Designing a minibinder against a YdbC family protein

How can one small protein satisfy a surface that mixes charged side chains, oily patches and exposed backbone? Nonpolar groups favor burial, while polar groups that give up their water need new partners. That is the problem posed by this site on the YdbC family protein from Brevibacillus choshinensis. All structures and binding effects described here are computed, and none has been measured.

Target sequence, possibly one domain of the protein: MLIKWIRCQVEPENKERFRIAQARWRALHGLPGFLGQAGGWNEQNPLEACIVSFWESEELYRNFMKHDHDAILEKTEQIHTNSQISVLLYKGSLSMENDPLPFPERLSSIVQRYLVMTVSHGVEEALSLREDALLLASGQSDRQPNEAIQVWLDLIPVRDLSLKSTSFYLEKTWLVN

Starting binder, 67 residues: DAERFLRALESFAEDVSDDEEMRRLVSKLIRAAKSGESISKEDLKALKSAFYDRRDDSDLESAFSQN

A model of the two together, with the target as the first chain:
Amino acid sequence: MLIKWIRCQVEPENKERFRIAQARWRALHGLPGFLGQAGGWNEQNPLEACIVSFWESEELYRNFMKHDHDAILEKTEQIHTNSQISVLLYKGSLSMENDPLPFPERLSSIVQRYLVMTVSHGVEEALSLREDALLLASGQSDRQPNEAIQVWLDLIPVRDLSLKSTSFYLEKTWLVN
Amino acid sequence: DAERFLRALESFAEDVSDDEEMRRLVSKLIRAAKSGESISKEDLKALKSAFYDRRDDSDLESAFSQN
Repeated sequence: MLIKWIRCQVEPENKERFRIAQARWRALHGLPGFLGQAGGWNEQNPLEACIVSFWESEELYRNFMKHDHDAILEKTEQIHTNSQISVLLYKGSLSMENDPLPFPERLSSIVQRYLVMTVSHGVEEALSLREDALLLASGQSDRQPNEAIQVWLDLIPVRDLSLKSTSFYLEKTWLVN
Repeated sequence: DAERFLRALESFAEDVSDDEEMRRLVSKLIRAAKSGESISKEDLKALKSAFYDRRDDSDLESAFSQN
């Protein structure tokens, strides 16, 4: 499985346009290998859009990027709504030990119960002690094998400054399954 | 952002060192990036295709992805 971690810097005058355009990525639904996507605004930088997407395989993700991405992007009218973008890819697995539903259905039903998504690096033990935190996925970088991430759902942002993490308030219209 | 793109191109040049045609394309793009020249849509399409045909998770991912 592939995890795509996206961070976009958005100028204040473009925030509403970006928000509307990002919601049009619901066109991802039904693409081969697409498992789901969620996103929102960084709690500590409300002009930074954060998006996490999940793909069955690197091969199917690369096919999407070669054949589908630019056509969808054009229809969203999202071009020029952000000033910078960072995209990182991780190989990993979904963590839903006791949930019988397929991940796309789980993402849809579960995200509605939470307010915040947190991407963290090398801090699983601290977050696993939180009563309301749910580990959704974990992954590892191919180019930096010692770099790992965990994706959490929660009711509150991570407040511990010793943790390398990014918390964002979920935008319901950015949820795609 | 131009500096980040240039570093990503230089990293990708190492990854394609075994492909003469792609080395020429990447060298052309590195020169254009350093000189501030515009890069043609055709050359960007060729770079994107080569990037996604190889197993490379370099910083070029951010150059081609909006989502």

Each candidate is made from the best design so far and compared with it. All mutations are in the binder, and target residues are identified as such.

1. What does Leu29Ile, in helix 2, do to the starting design? Result: It is predicted to be harmless, with about the same ranking. Neither side chain keeps a contact with the target, so moving a branch within this nonpolar residue plausibly matters little. The starting design stays.

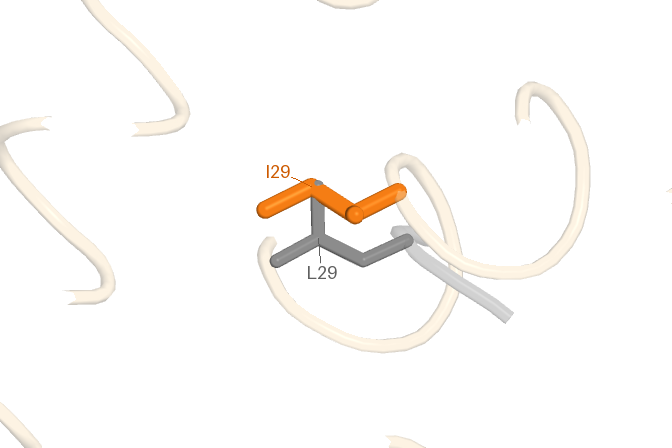
Leu29Ile is shown with no target residue near enough to draw; close-ups color the old side chain gray, the new one orange and target residues blue. Here and below, any dashes link polar atoms that lie close in one sampled model; the text goes by what most predictions agree on, which may be fewer bonds.

2. How do Ser49Asn in helix 3 and the loop mutations Ser58Gly and Asn67Leu fare together? Result: The modelled interaction gets stronger, and all three are kept. Asn49 rests against target Lys66, which serine only grazed, while position 58 stays marginal. Leu67 gives up asparagine's hydrogen bonds, including those to target Gln22 and Gln37, and merely brushes target Leu73 and Ile79. Elsewhere, binder Asp57 gains contact with target Leu89 and binder Asp59 forms a salt bridge with target Arg143, though binder Gln66 loses its packing against target Leu73 and Gln78. The gains may outweigh the losses, but no single mutation can be credited.

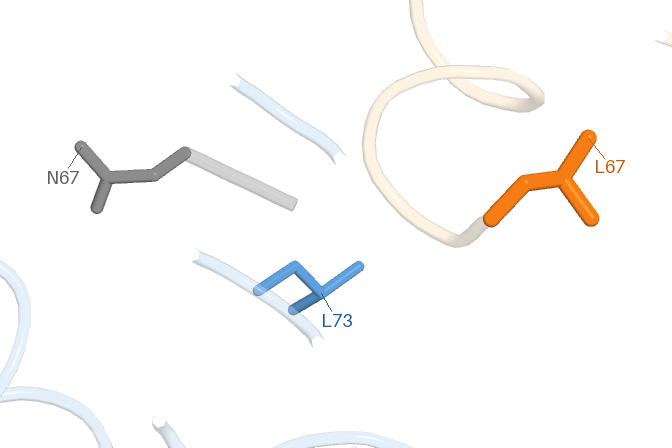
Asn67Leu is shown near target Leu73, with the old binder overlaid on the new pose.

3. What follows from Arg55Thr, in the loop after helix 3, with Phe64Ile in helix 4? Result: The candidate ranks far worse and is dropped. It has no reliably predicted placement on the target. Arg55 lay against target Arg62 and hydrogen-bonded to it through the backbone, despite their like charges. Phe64 only skimmed target Met65, His69 and Asp70. Both replacements branch close to the backbone and could disturb the binder's local shape, but their effects cannot be separated.

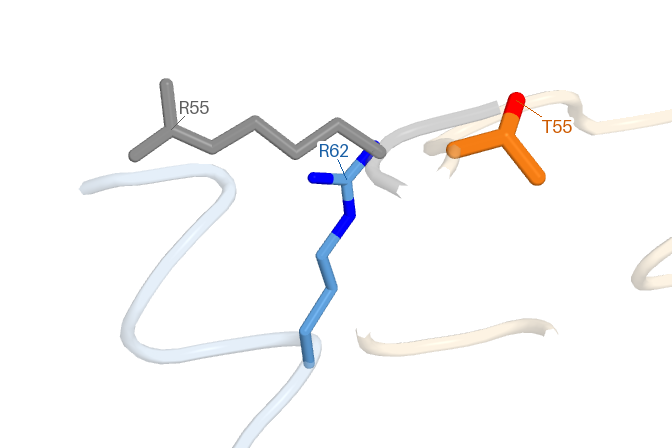
Arg55Thr is shown beside target Arg62, with the variant overlaid on the earlier pose.

4. What about Arg55Gly alone, in the same loop? Result: This mutation is predicted to stabilize the complex and is carried forward. Glycine retains only a slight contact with target Arg62, giving up the packing and hydrogen bond but also removing a positive charge next to another. Relief of that repulsion is a plausible benefit. Threonine removed the charge too, so the previous loss probably came from its shape or from Phe64Ile.

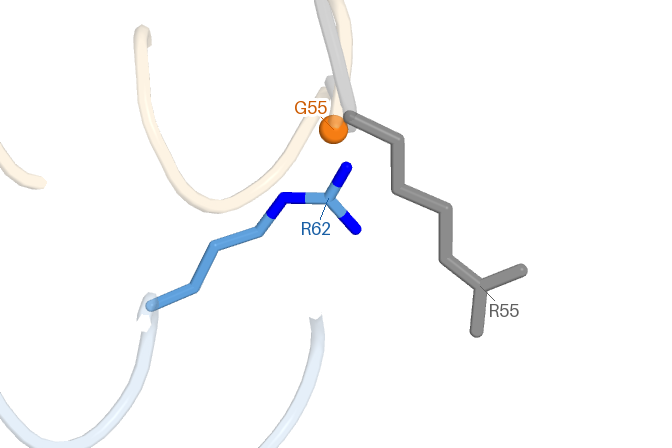
Arg55Gly is shown beside target Arg62.

5. How does the binder respond to Phe64Tyr in helix 4 and Leu67Val at its C-terminus? Result: The modelled interaction becomes much weaker, so neither is kept. Both original residues touched the target only lightly, with Leu67 near target Asp70, Leu73 and Ile79, and the candidate's position is too uncertain to explain the loss. Tyrosine adds a hydroxyl and valine shortens the tail's reach. Both substitutions at Phe64 accompany large losses, though neither is isolated.

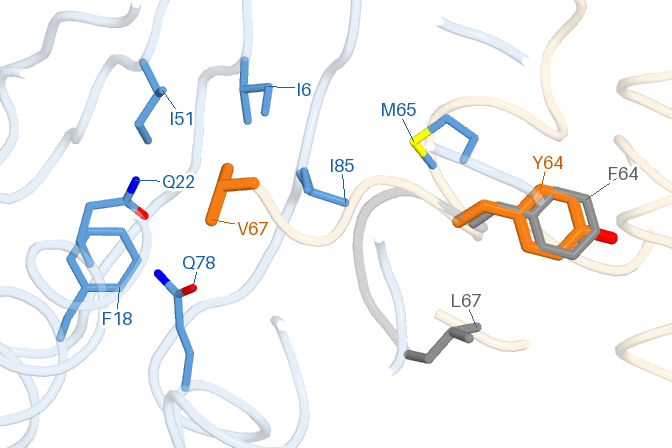
Leu67Val and Phe64Tyr are overlaid on the earlier pose, with target residues including Phe18, Met65 and Ile85.

6. What is the effect of Arg23Leu in helix 2 with Asp56Val in the loop after helix 3? Result: The pair ranks better and joins the best design so far. Neither position holds a steady contact with the target before or after. Two charges give way to nonpolar groups, which might alter the binder's own conformation, but the contacts do not explain the gain.

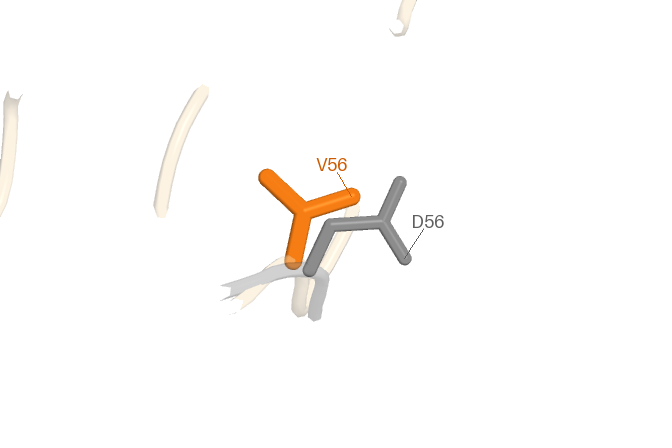
Asp56Val is shown with no target residue close enough to draw.

7. What happens with Lys48Phe in helix 3 and Glu61Ser in helix 4? Result: They are predicted to destabilize the complex greatly and are discarded. Lys48 formed a salt bridge with target Asp70, hydrogen-bonded to the backbone of target Met65 and lay along target Lys66. Glu61 hydrogen-bonded to target Tyr61 and nestled against it and target Val87 and Leu89. Phenylalanine cannot supply lysine's polar bonds, and serine lacks glutamate's reach. Either could explain why no dependable binding arrangement emerges.

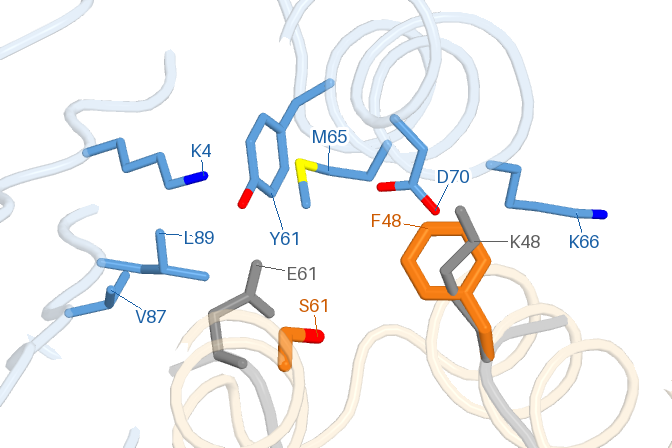
Lys48Phe and Glu61Ser are overlaid on the earlier pose, with target residues including Tyr61, Met65, Asp70 and Val87.

8. How do Asp15Glu in helix 1, Ala32Leu in helix 2 and Ala63Val in helix 4 change matters? Result: The set is predicted to be helpful and is retained. None of these positions has a lasting target contact on either side of the change; Asp15's initial salt bridge with target Arg143 is already gone. Glutamate generally suits helices better than aspartate, and larger nonpolar residues might improve internal packing, but these explanations are conjecture.

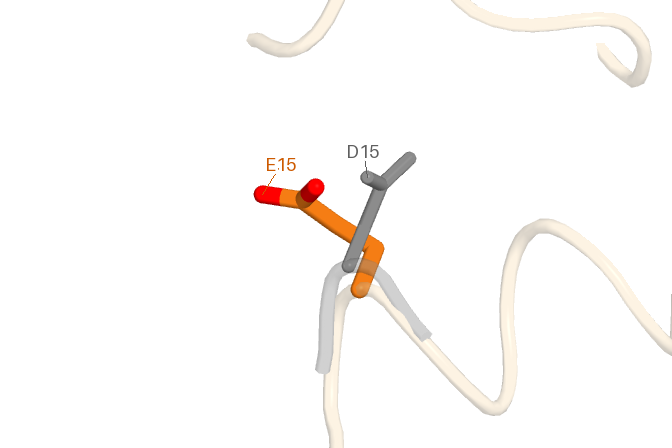
Asp15Glu is shown with no target residue within drawing range.

9. What comes of Lys48Gln and Tyr52Met in helix 3, plus Asp59Tyr in helix 4? Result: The ranking falls sharply, and the best design so far stands. The changes remove the charges that paired Lys48 with target Asp70 and Asp59 with target Arg143. They also remove the Tyr52 ring, which lay across target Arg62, Met65 and Lys66. Flexible methionine may cover that surface less well, but without a trustworthy model of the complex the blame cannot be divided.

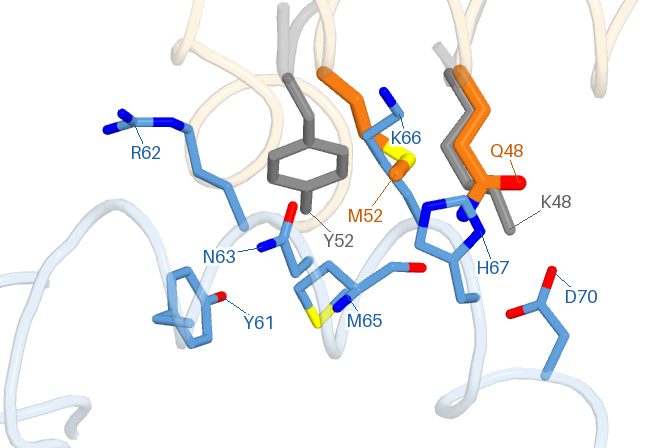
Tyr52Met and Lys48Gln are overlaid on the earlier pose, with target residues including Arg62, Met65, Lys66 and Asp70.

10. What about Lys48Leu in helix 3, with Gln66Asn and Leu67Ile in the tail? Result: The modelled interaction is far weaker, and the candidate is set aside. Its placement is unresolved. Leucine at 48 cannot pair with target Asp70, while Gln66 had only glancing contacts to lose. In the best design so far, Leu67 now nestles against target Phe18, Trp25 and Gln78, with a backbone hydrogen bond to target Asn82. Isoleucine is equally oily but differently branched, so a poorer fit there could contribute.

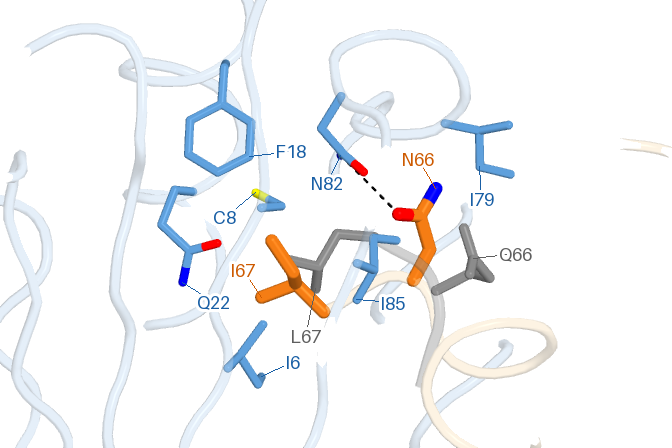
Leu67Ile and Gln66Asn are shown with target residues including Phe18, Gln22, Asn82 and Ile85.

11. How does Arg4Gly in helix 1 combine with Lys45His and Lys48Gln in helix 3? Result: The trio is predicted to be very harmful and is not kept. Arg4 leaned on target Ile85 and hydrogen-bonded to its backbone, and Lys45 bonded to the backbone of target Lys66. Glycine and histidine may be unable to bridge those gaps, while glutamine again removes the charge facing target Asp70. The binder's location becomes uncertain, and any of the three could be responsible.

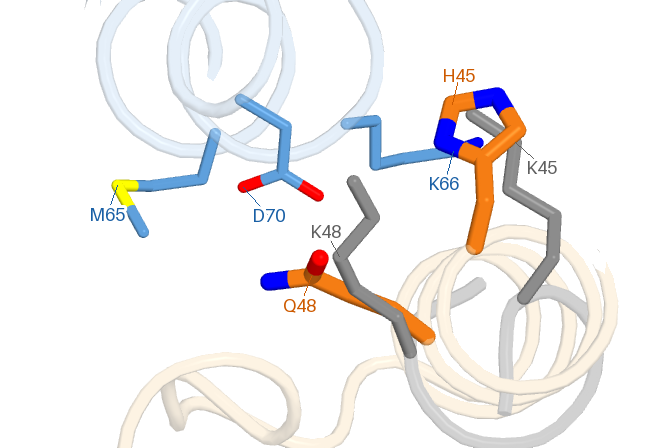
Lys48Gln and Lys45His are overlaid on the earlier pose beside target Met65, Lys66 and Asp70.

12. What do Asp59Glu in helix 4 and the tail mutations Gln66Ile and Leu67Arg produce? Result: This candidate ranks much worse and is dropped. Glu59 keeps the negative charge but loses the salt bridge with target Arg143, only grazing target Val87. Ile66 remains peripheral. Arg67 loses leucine's contacts with target Phe18, Trp25, Gln78 and Asn82 and just brushes target Ile79, while binder Lys48 no longer rests on target Lys66. The spread of these losses suggests a shifted fit.

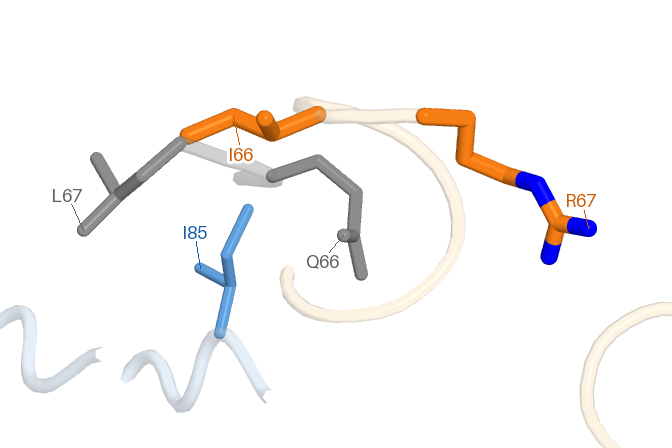
Leu67Arg and Gln66Ile are shown near target Ile85, with the old binder overlaid on the new pose.

13. What is the outcome of Ser27Arg in helix 2 with Leu44Met in helix 3? Result: The modelled interaction is essentially unchanged, and the best design so far remains. Neither position engages the target steadily with either residue. The added charge and the more flexible nonpolar chain appear to be tolerated away from the interface.

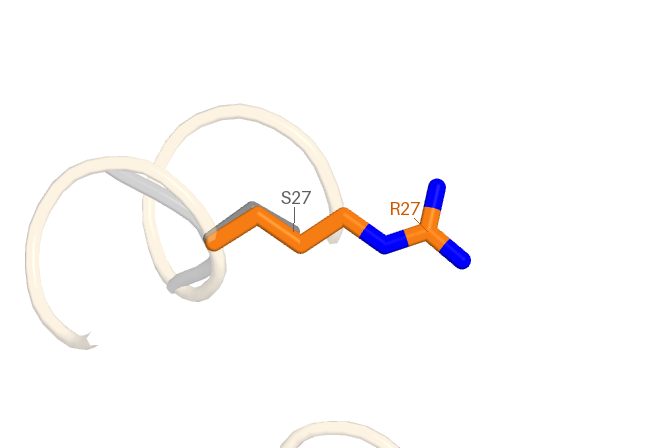
Ser27Arg is shown with no target residue near enough to include.

14. How do Asp53Leu in helix 3, Asp57Tyr in the following loop and Leu67Arg in the tail fare? Result: They are predicted to destabilize the complex markedly and are left behind. Leu53 loses the salt bridge with target Lys66, and binder Lys48 and Asn49 lose their packing against that same lysine. Yet Tyr57 keeps aspartate's contacts with target Leu89 and Arg143, adding contact with target Asp142 and a hydrogen bond to target Glu58. Arg67 keeps leucine's contacts and hydrogen-bonds to target Gln78, and binder Gln66 gains a bond to target Asn82. The loosened hold on target Lys66, or the cost of placing a charge against aromatic rings, may outweigh these additions.

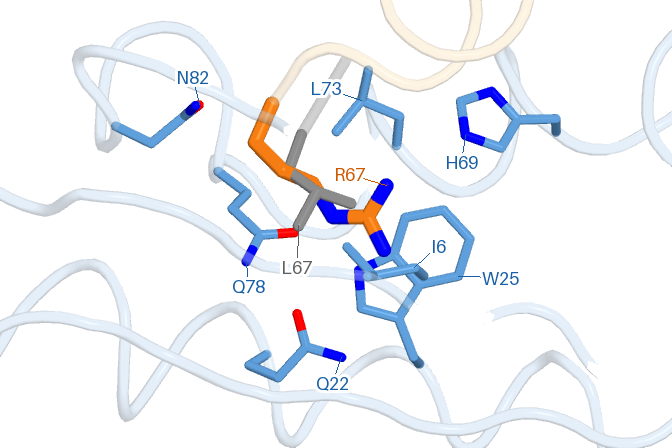
Leu67Arg is shown with target residues including Trp25, Leu73, Gln78 and Asn82.

15. What does Glu61Ile do alone in helix 4? Result: The modelled interaction weakens drastically, so glutamate stays. Isoleucine might seem suited to target Val87 and Leu89, but it cannot make the hydrogen bond to target Tyr61, and the binder has no convincing placement. This mutation is sufficient for the loss. Together with the serine in candidate 7, it suggests that the position needs both length and a polar tip.

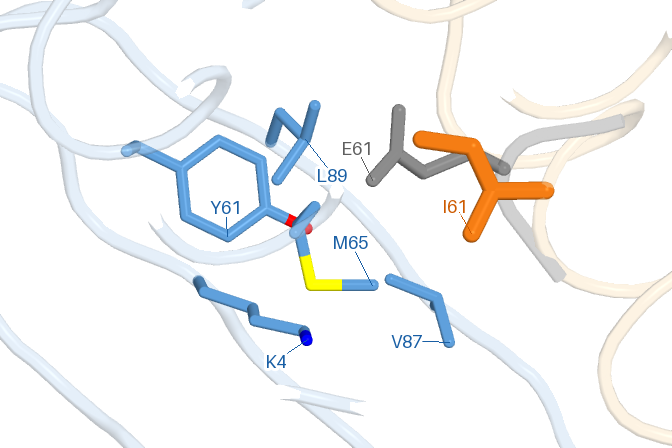
Glu61Ile is shown with target Lys4, Tyr61, Met65, Val87 and Leu89.

16. What follows from Arg4Leu in helix 1 and Lys48Met in helix 3? Result: The pair ranks far worse and is not adopted. Both replacements offer nonpolar bulk, but neither side chain can hydrogen-bond to the backbone of target Ile85 or Met65, and methionine cannot form a salt bridge with target Asp70. The complex is poorly defined, which suggests that bulk alone is insufficient at one or both positions.

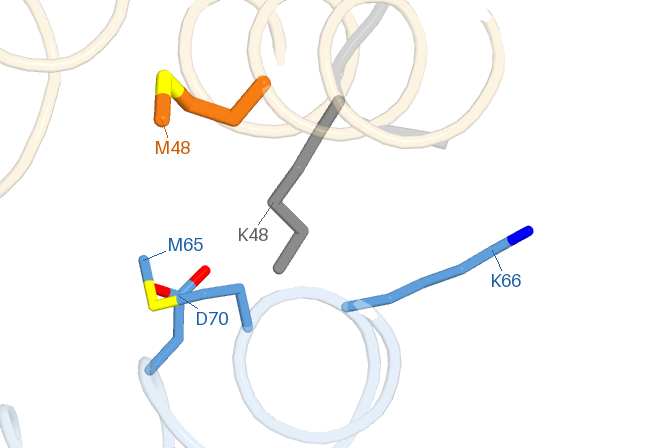
Lys48Met is shown beside target Met65, Lys66 and Asp70.

17. What happens with Tyr52Trp in helix 3, Ser62Pro in helix 4 and Leu67Glu in the tail? Result: The combination is predicted to be severely harmful and is discarded. No reliable arrangement emerges, and each mutation is suspect. Tryptophan enlarges the ring lying on target Arg62, Met65 and Lys66. Proline removes serine's hydrogen bond to the backbone of target Val87 and may distort the helix. Glutamate puts a charge where leucine met target Phe18 and Trp25.

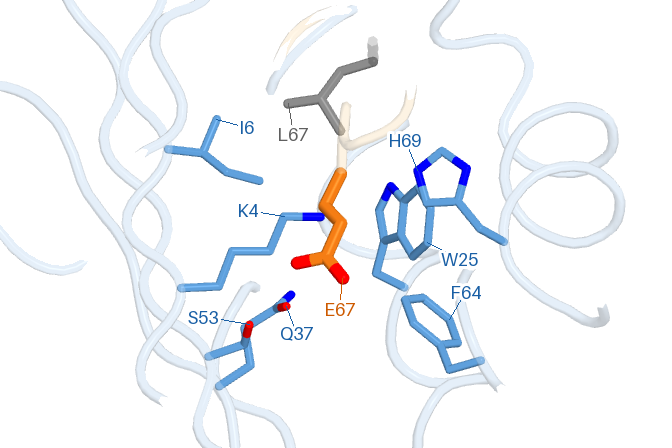
Leu67Glu is overlaid on the earlier pose, with target residues including Lys4, Trp25 and His69.

The best design overall is candidate 8, which ranks far better than the start and has a confidently predicted interface. It carries Asp15Glu, Arg23Leu, Ala32Leu, Ser49Asn, Arg55Gly, Asp56Val, Ser58Gly, Ala63Val and Asn67Leu.

Final binder: DAERFLRALESFAEEVSDDEEMLRLVSKLIRLAKSGESISKEDLKALKNAFYDRGVDGDLESVFSQL

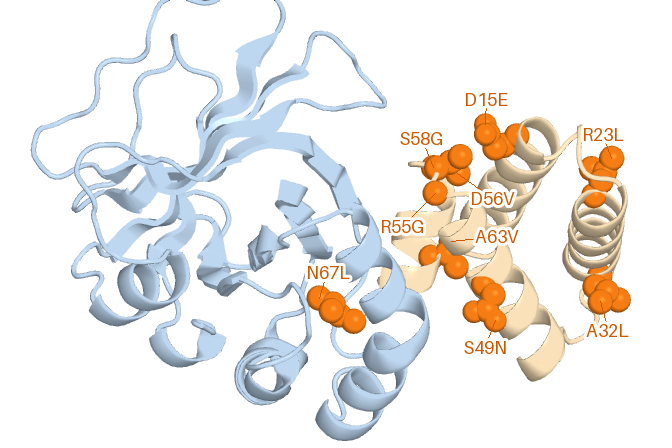
The whole final complex has the target in pale blue, the binder in pale orange and side chains that differ from the start as orange spheres.

What does this target want from a binder? Along helix 3, the predictions favor a long positive side chain at 48 for target Asp70 and the Met65 backbone, a tyrosine at 52 across target Arg62, Met65 and Lys66, and binder Lys45, Asn49 and Asp53 gathered around target Lys66. Every candidate that replaces Lys48 ranks far worse, although each also carries other mutations.

In helix 4, the clearest preference is for Glu61, whose stem meets target Val87 and Leu89 while its tip bonds to target Tyr61. Binder Asp59 pairs with target Arg143, supported by nearby Asp57, and the small hydroxyl residues Ser62 and Ser65 bond to the target's Val87 backbone and Lys4. At the binder's ends, the predictions favor Arg4 reaching the target Ile85 backbone and Leu67 against target Phe18 and Trp25.

They favor glycine over arginine at 55, next to target Arg62, and caution against replacing the interface's polar tips with purely oily groups, putting a charge at 67 or changing Phe64. Apart from those at 55 and 61, these preferences rest on modelled contacts and grouped mutations, so each remains an inference.